A phenylalanine at the end of a helix was the most distinctive residue of this site on the phosphopantetheine-binding protein from Amycolatopsis. Around it lay a mixture of nonpolar and charged side chains. The binder was a nanobody, numbered sequentially along its chain rather than by an antibody scheme. All structures and binding outcomes here came from a prediction model, and none was measured.

Target sequence: MPDRACPIGDYGRHRLPVNGFVMVAAGRLVYRRAMFSLSADEVESRIKRILVEDAYLDLPVDSIRASDGLAVDLGLDSLGFTELRVQCERQFATKIPDEQFNSVRFHSVGSVRDLILELHR

Starting nanobody, the first lead: QVQLQESGGGLVQAGGSLRLSCKASGITISTYVMTWYRQAPGKERELVALILPGGITATVDSVKGRFTISRDNVQNTVYLEMNNLKPEDTAVYYCNADNPFTGGNYWGQGTQVTVSS

Computed backbone of the complex, before any changes:
Amino acid sequence: MPDRACPIGDYGRHRLPVNGFVMVAAGRLVYRRAMFSLSADEVESRIKRILVEDAYLDLPVDSIRASDGLAVDLGLDSLGFTELRVQCERQFATKIPDEQFNSVRFHSVGSVRDLILELHR
Amino acid sequence: QVQLQESGGGLVQAGGSLRLSCKASGITISTYVMTWYRQAPGKERELVALILPGGITATVDSVKGRFTISRDNVQNTVYLEMNNLKPEDTAVYYCNADNPFTGGNYWGQGTQVTVSS
Repeated sequence: MPDRACPIGDYGRHRLPVNGFVMVAAGRLVYRRAMFSLSADEVESRIKRILVEDAYLDLPVDSIRASDGLAVDLGLDSLGFTELRVQCERQFATKIPDEQFNSVRFHSVGSVRDLILELHR
Repeated sequence: QVQLQESGGGLVQAGGSLRLSCKASGITISTYVMTWYRQAPGKERELVALILPGGITATVDSVKGRFTISRDNVQNTVYLEMNNLKPEDTAVYYCNADNPFTGGNYWGQGTQVTVSS
């Protein structure tokens, strides 16, 4: 019975797929749709850990605030921004389009958190 | 050769508990979105819980507070701890591994959970 033809219609709409094996043009969007959402606090906490553990900021993770500017307050350089993008993509299982990898969206921990939440919608 | 092997299913009375396991080989589960799905007879397969590569978990509302997904990266195994089971939880439970960057998507064979009233 797990024949995975897509029983739910086109996703150019706003209808929720009712099973986890529904296929659309993108193929992987089924589990992200309105079934549940990521916790903003958990995303924020994970970003702070990426900064310390993967981008090697020399700070205690609990001293980092969502409002801290990644460049101006935390001193992240171009290599650090690239690592942050790569790790966010990997750890949150989402692609960050090149046009979103900019100084506006990557201004602060909070702005990156908000971008991740938007990409999971 | 990627394989996902579910185990731990069985027959349990309502109010009881089960712990499902999904042991993976051929992939490193910490780089995958690991998801439990279930499918009851005559119904569409539905998502139950997932854990992201970074460790964030999510569960659907119908099982929130009763089911917990977790993983052991050393044993390369994902778990679904199911408590306070209800007859409505009766289904075949499937483990799924998905990596949206590489395109890998793998399914286990499923394990039956039957909750008697």

Initially, the binder's CDR2 covered target F92 and nearby residues, with the backbone of binder G54 hydrogen bonded to target R46 and Q91. CDR3 rested on target E89, A93 and T94, while framework L47 met target Y31 and F36. All mutations were in the binder.

## Mutant 1: L52Y/F101Y

L52 in CDR2 lay against target L38 and F92, and F101 in CDR3 against target E89, A93 and T94. Changing both to tyrosine was predicted to weaken binding. The model could not place the mutant reliably. Extra bulk at 52 or a buried hydroxyl at either position may have been responsible.

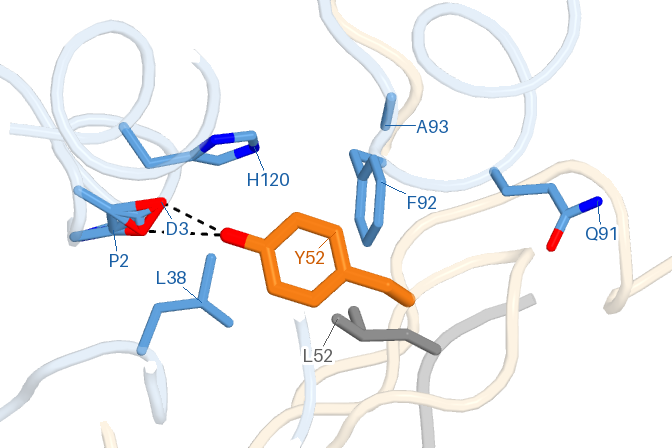
L52Y near target L38, F92 and A93, with the old side chain gray, the new one orange and target residues blue. In every panel, a dashed line is a polar contact in that particular model; only those that persist from model to model count as bonds in the text.

## Mutant 2: I56L

I56 in CDR2 touched target E42, V43 and F92. With leucine there, computed binding stayed about the same, and the starting design remained the current lead. The pose shifted, and leucine reached target R46 as well as the earlier partners. The two equally sized, branched side chains apparently served about equally well.

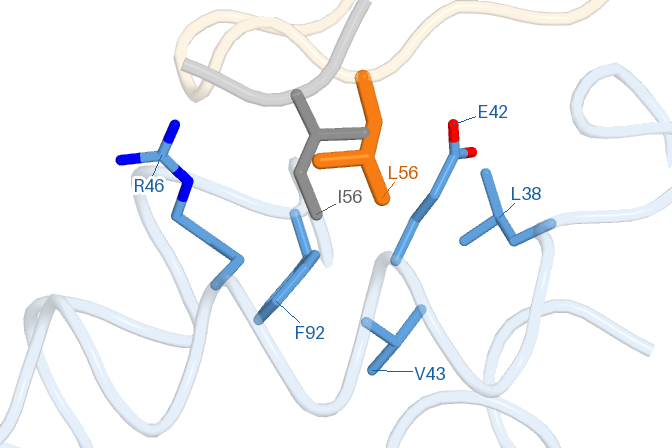
I56L among target L38, E42, V43, R46 and F92.

## Mutant 3: I56M

The same isoleucine, beside target E42, V43 and F92, became methionine. This brought a large predicted loss, and the binder's position became uncertain. Nonpolar character alone seemed insufficient: a long, flexible chain may have filled this spot less well than a compact, branched one.

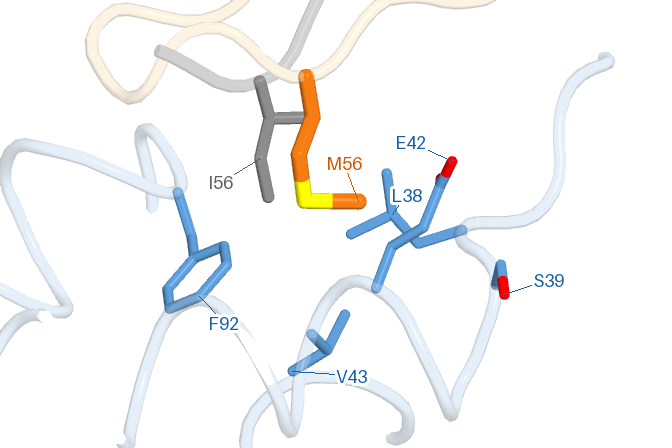
I56M with target L38, E42, V43 and F92.

## Mutant 4: T31E/I56L/A58V

T31 in CDR1 had no stable partner, while in CDR2, I56 met target E42, V43 and F92, and A58 met target F36. Together, the mutations were predicted to strengthen binding, and this mutant became the current lead.

The binder shifted. Its L56 added target L38 and R46, V58 settled on target A34, and E31 only grazed target R90. Binder L47 and L50 left target F36, L47 gained target V30 and A34, and binder Y37 hydrogen bonded to the backbone of target G27. Better nonpolar packing was a plausible cause. I56L alone had changed little, but each mutation's share in the combination was unresolved.

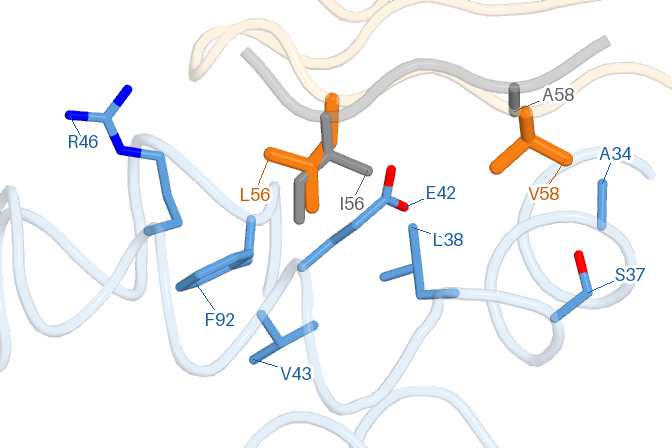
I56L and A58V with target A34, L38, V43, R46 and F92.

## Mutant 5: L50I

L50 in CDR2 now rested on target Y31 and M35. Isoleucine made the nanobody much less likely to bind, by the model. I50 touched target A34 instead, and the binder's Y37 hydrogen bond disappeared, along with contacts from L47 to target Y31 and D98 to target R28. Branching closer to the backbone probably spoiled the fit and disturbed the neighbors.

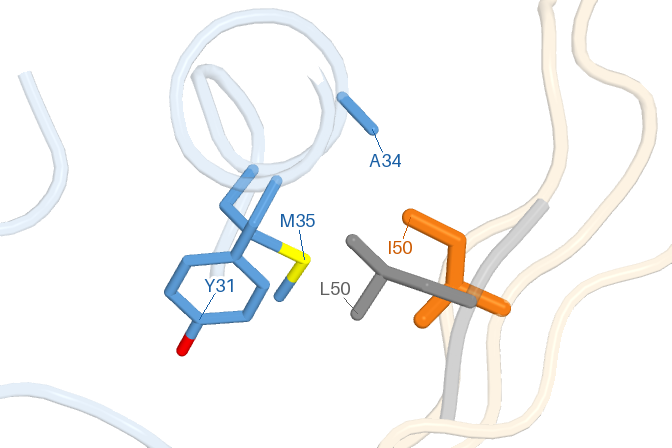
L50I beside target Y31, A34 and M35.

## Mutant 6: P100I

P100 in CDR3 sat against target A93. Computed binding went up with isoleucine, making this the current lead. I100 covered both target A93 and T94, while binder F101 lost touch with them. The branched side chain may have suited this stretch of target loop better, and removing proline may also have let CDR3 adjust its backbone.

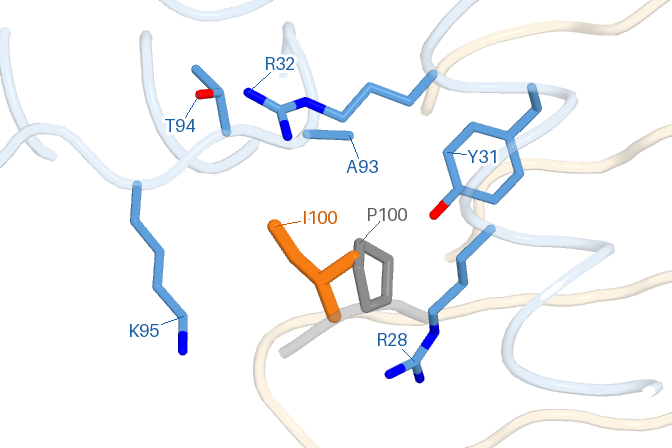
P100I near target A93, T94 and K95.

## Mutant 7: L52I/G103A

L52 contacted target M35, L38 and F92, and G103 in CDR3 brushed target R28. The pair was predicted to weaken binding sharply, so neither was kept. In a shifted pose, I52 retained target M35 and F92, but both it and binder V58 lost target L38. A103 still only brushed target R28, and binder F101 regained target T94. Either altered branching at 52 or lost glycine flexibility could have been the cause.

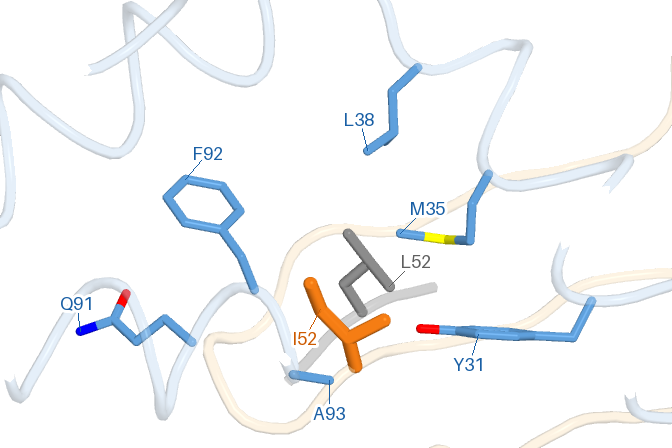
L52I with target M35, L38 and F92.

## Mutant 8: D98W/G104A

D98 in CDR3 lay against target R28 and Y31, forming a salt bridge with the first and a hydrogen bond with the second. G104 made slight contact with target R28. The result was a large predicted gain, and the mutant became the current lead.

The pose moved, with W98 against target Y31 and A104 lacking a steady partner. Binder F101 gained target R90 and T94, while binder V33 and L47 lost target Y31, and L52 lost target L38. Burying aromatic surface may have outweighed the lost polar bonds, which must compete with water. Alanine could also have steadied the loop, and neither mutation was tested alone.

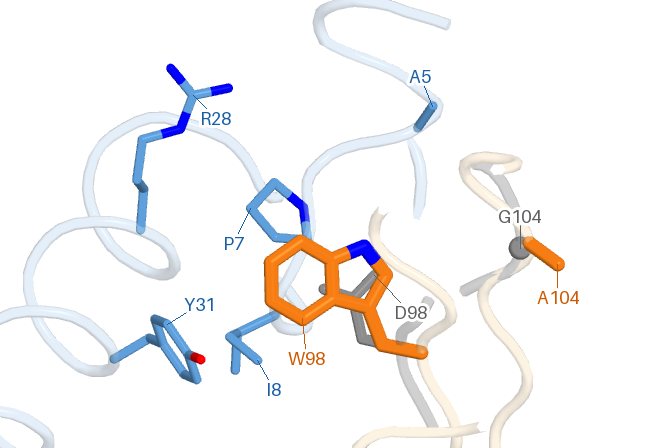
D98W and G104A with target I8, R28 and Y31.

## Mutant 9: W98I/G103L

W98 leaned on target Y31, whereas G103 now had no regular contact. With isoleucine and leucine in their places, computed binding went down, and the current lead stood.

The binder moved, bringing I98 to target I8, L103 to target V24, and binder V33 and Y37 to target L29, F21 and V22. Binder L47 lost target V30 and A34, and L50 lost target M35. The new contacts apparently did not replace those on the helix, though either mutation could have driven the move.

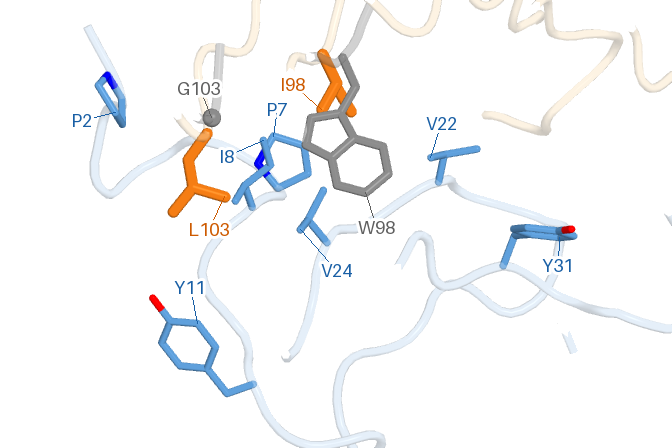
W98I and G103L with target I8, V22, V24 and Y31.

## Mutant 10: N96V/N105R

Neither N96 nor N105, both in CDR3, touched the target consistently. Replacing them produced a large predicted loss. V96 remained without a partner and R105 skimmed target I8, while the pose shift separated binder L47 from target A34 and V58 from target L38. Direct contacts explained little, and the asparagines may have supported the loop's shape.

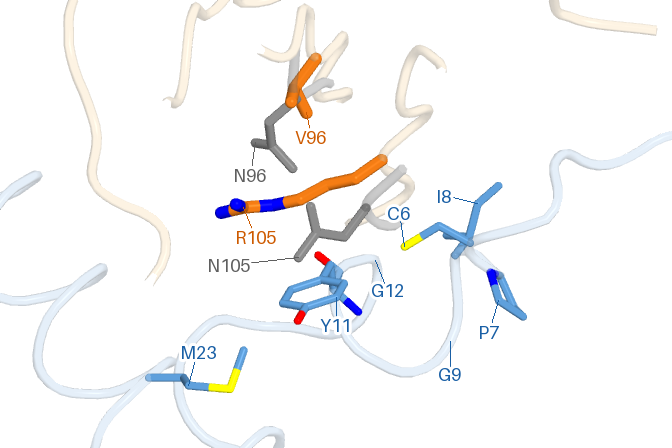
N96V and N105R near target P7, I8 and Y11.

## Mutant 11: G103W

G103, with no lasting target contact, was changed on its own to tryptophan. By the model, this mutant was far less likely to bind. W103 reached target I8 and the pose shifted. Alanine and leucine here had also accompanied losses, suggesting that CDR3 needed glycine's flexibility or small size.

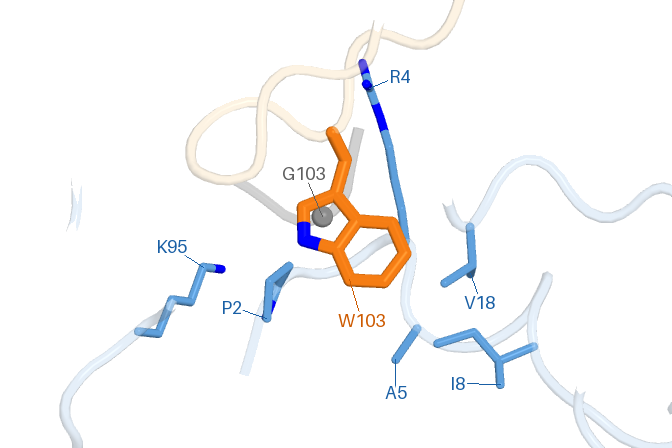
G103W near target R4, A5 and I8.

## Mutant 12: L52M

L52 bridged target M35 and F92. Computed binding fell steeply with methionine, and no dependable placement emerged. Taken with the earlier tyrosine and isoleucine mutants, which each carried a second change, this suggested that the space suited leucine's particular shape.

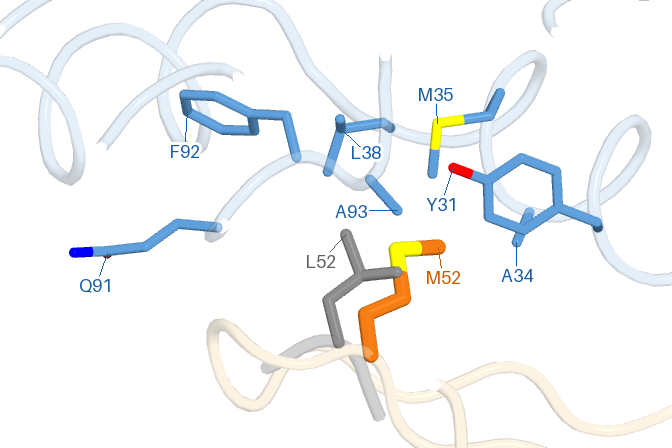
L52M with target M35, L38 and F92.

## Mutant 13: P53R/L56A

In CDR2, P53 lightly touched target R90, Q91 and A93, while L56 nestled among target L38, E42, V43, R46 and F92. The double mutation was predicted to weaken binding greatly, leaving the pose unresolved. Alanine probably left a gap, while arginine removed proline's rigidity and brought positive charge near target R90. Their effects could not be separated.

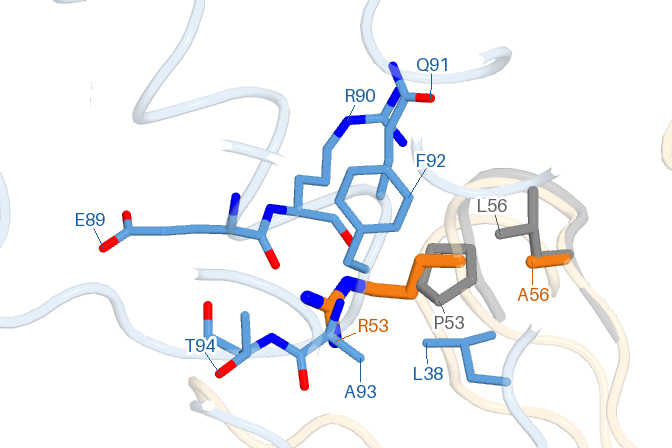
P53R and L56A laid onto the earlier design's pose, with target L38, R90, Q91 and F92.

## Mutant 14: G54F/G103L

The backbone of G54 hydrogen bonded to target R46 and to the backbone of target Q91, while G103 had no steady partner. Replacing both glycines gave a large predicted loss and no trustworthy complex. Phenylalanine may have obstructed the close backbone approach, but the change at 103 could also have been responsible.

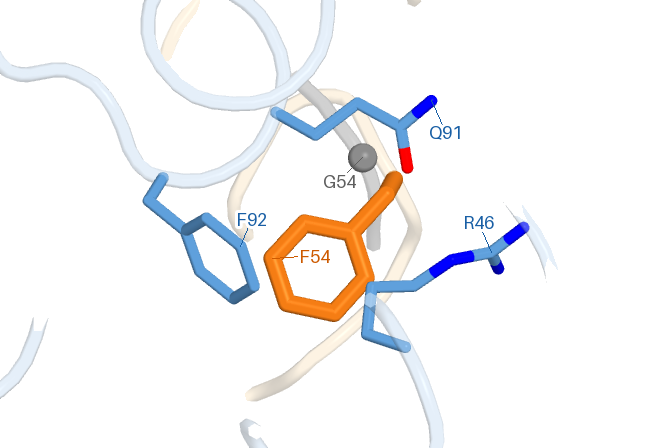
G54F beside target R46, Q91 and F92.

## Mutant 15: V58Y

V58 sat against target A34 and L38. Tyrosine sent computed binding far down, and the model found no convincing arrangement. A position that had accommodated alanine and valine probably lacked room for a ring.

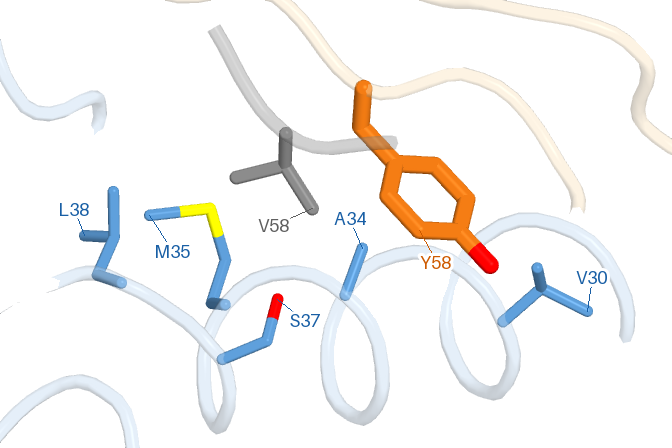
V58Y with target A34, S37 and L38.

## Mutant 16: L56W

L56, surrounded by target L38, E42, V43, R46 and F92, became tryptophan. The nanobody was much less likely to bind, by the model, and its placement was unreliable. The indole was probably too large for a space that suited leucine and isoleucine.

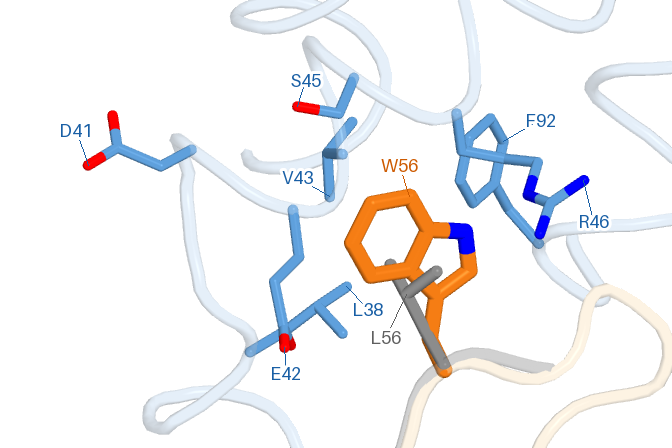
L56W laid onto the earlier design's pose, with target L38, E42, V43, R46 and F92.

## Mutant 17: V58A/W98D/I100P

V58 touched target A34 and L38, W98 target Y31, and I100 target A93 and T94. Restoring all three starting residues was predicted to weaken binding severely.

In the shifted pose, A58 returned to target F36 and D98 hydrogen bonded to target Y31. P100 met target A93 and made a backbone hydrogen bond to target R28. Binder L52 regained target L38, but L47 lost target A34, and L50 and L52 lost target M35. The polar bonds apparently could not make up for the lost nonpolar packing.

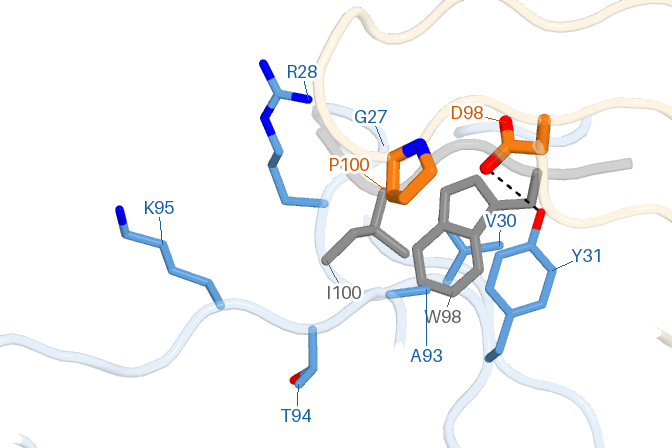
W98D and I100P with target R28, Y31, A93 and T94.

## What the predictions favored

The best design was mutant 8, carrying T31E/I56L/A58V/D98W/P100I/G104A. It showed a large predicted gain over the start, with a confidently modelled interface.

Final sequence: QVQLQESGGGLVQAGGSLRLSCKASGITISEYVMTWYRQAPGKERELVALILPGGLTVTVDSVKGRFTISRDNVQNTVYLEMNNLKPEDTAVYYCNAWNIFTGANYWGQGTQVTVSS

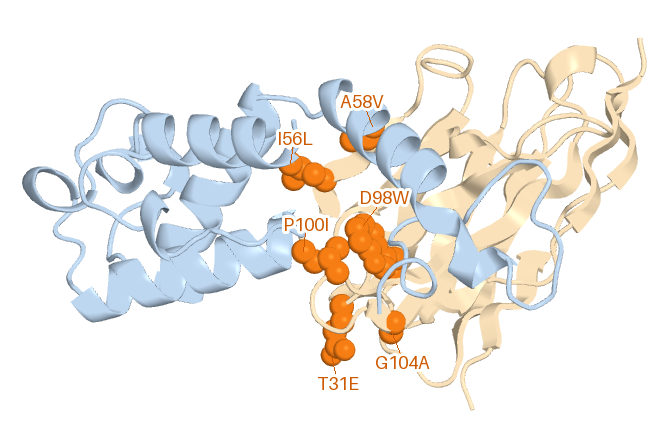
The final complex, with the target pale blue, the binder pale orange and side chains that differ from the start as orange spheres.

The predictions favored closely fitted nonpolar side chains. In CDR2, that meant leucine at 50 against target Y31 and M35, leucine at 52 against target M35 and F92, and leucine or isoleucine at 56 beside target V43 and F92. A small residue such as valine suited 58, against target A34 and L38. Binder G54 supplied backbone hydrogen bonds to target R46 and Q91, and framework L47 covered target V30 and A34.

In CDR3, the preferred set was tryptophan at 98 against target Y31, isoleucine at 100 against target A93 and T94, and phenylalanine at 101 against target E89, R90, T94 and K95.

The model disfavored large rings at 56 and 58, methionine at 52 and 56, and isoleucine at 50. It also favored leaving binder G103 alone and, on evidence from paired mutations only, keeping P53, G54, N96 and N105.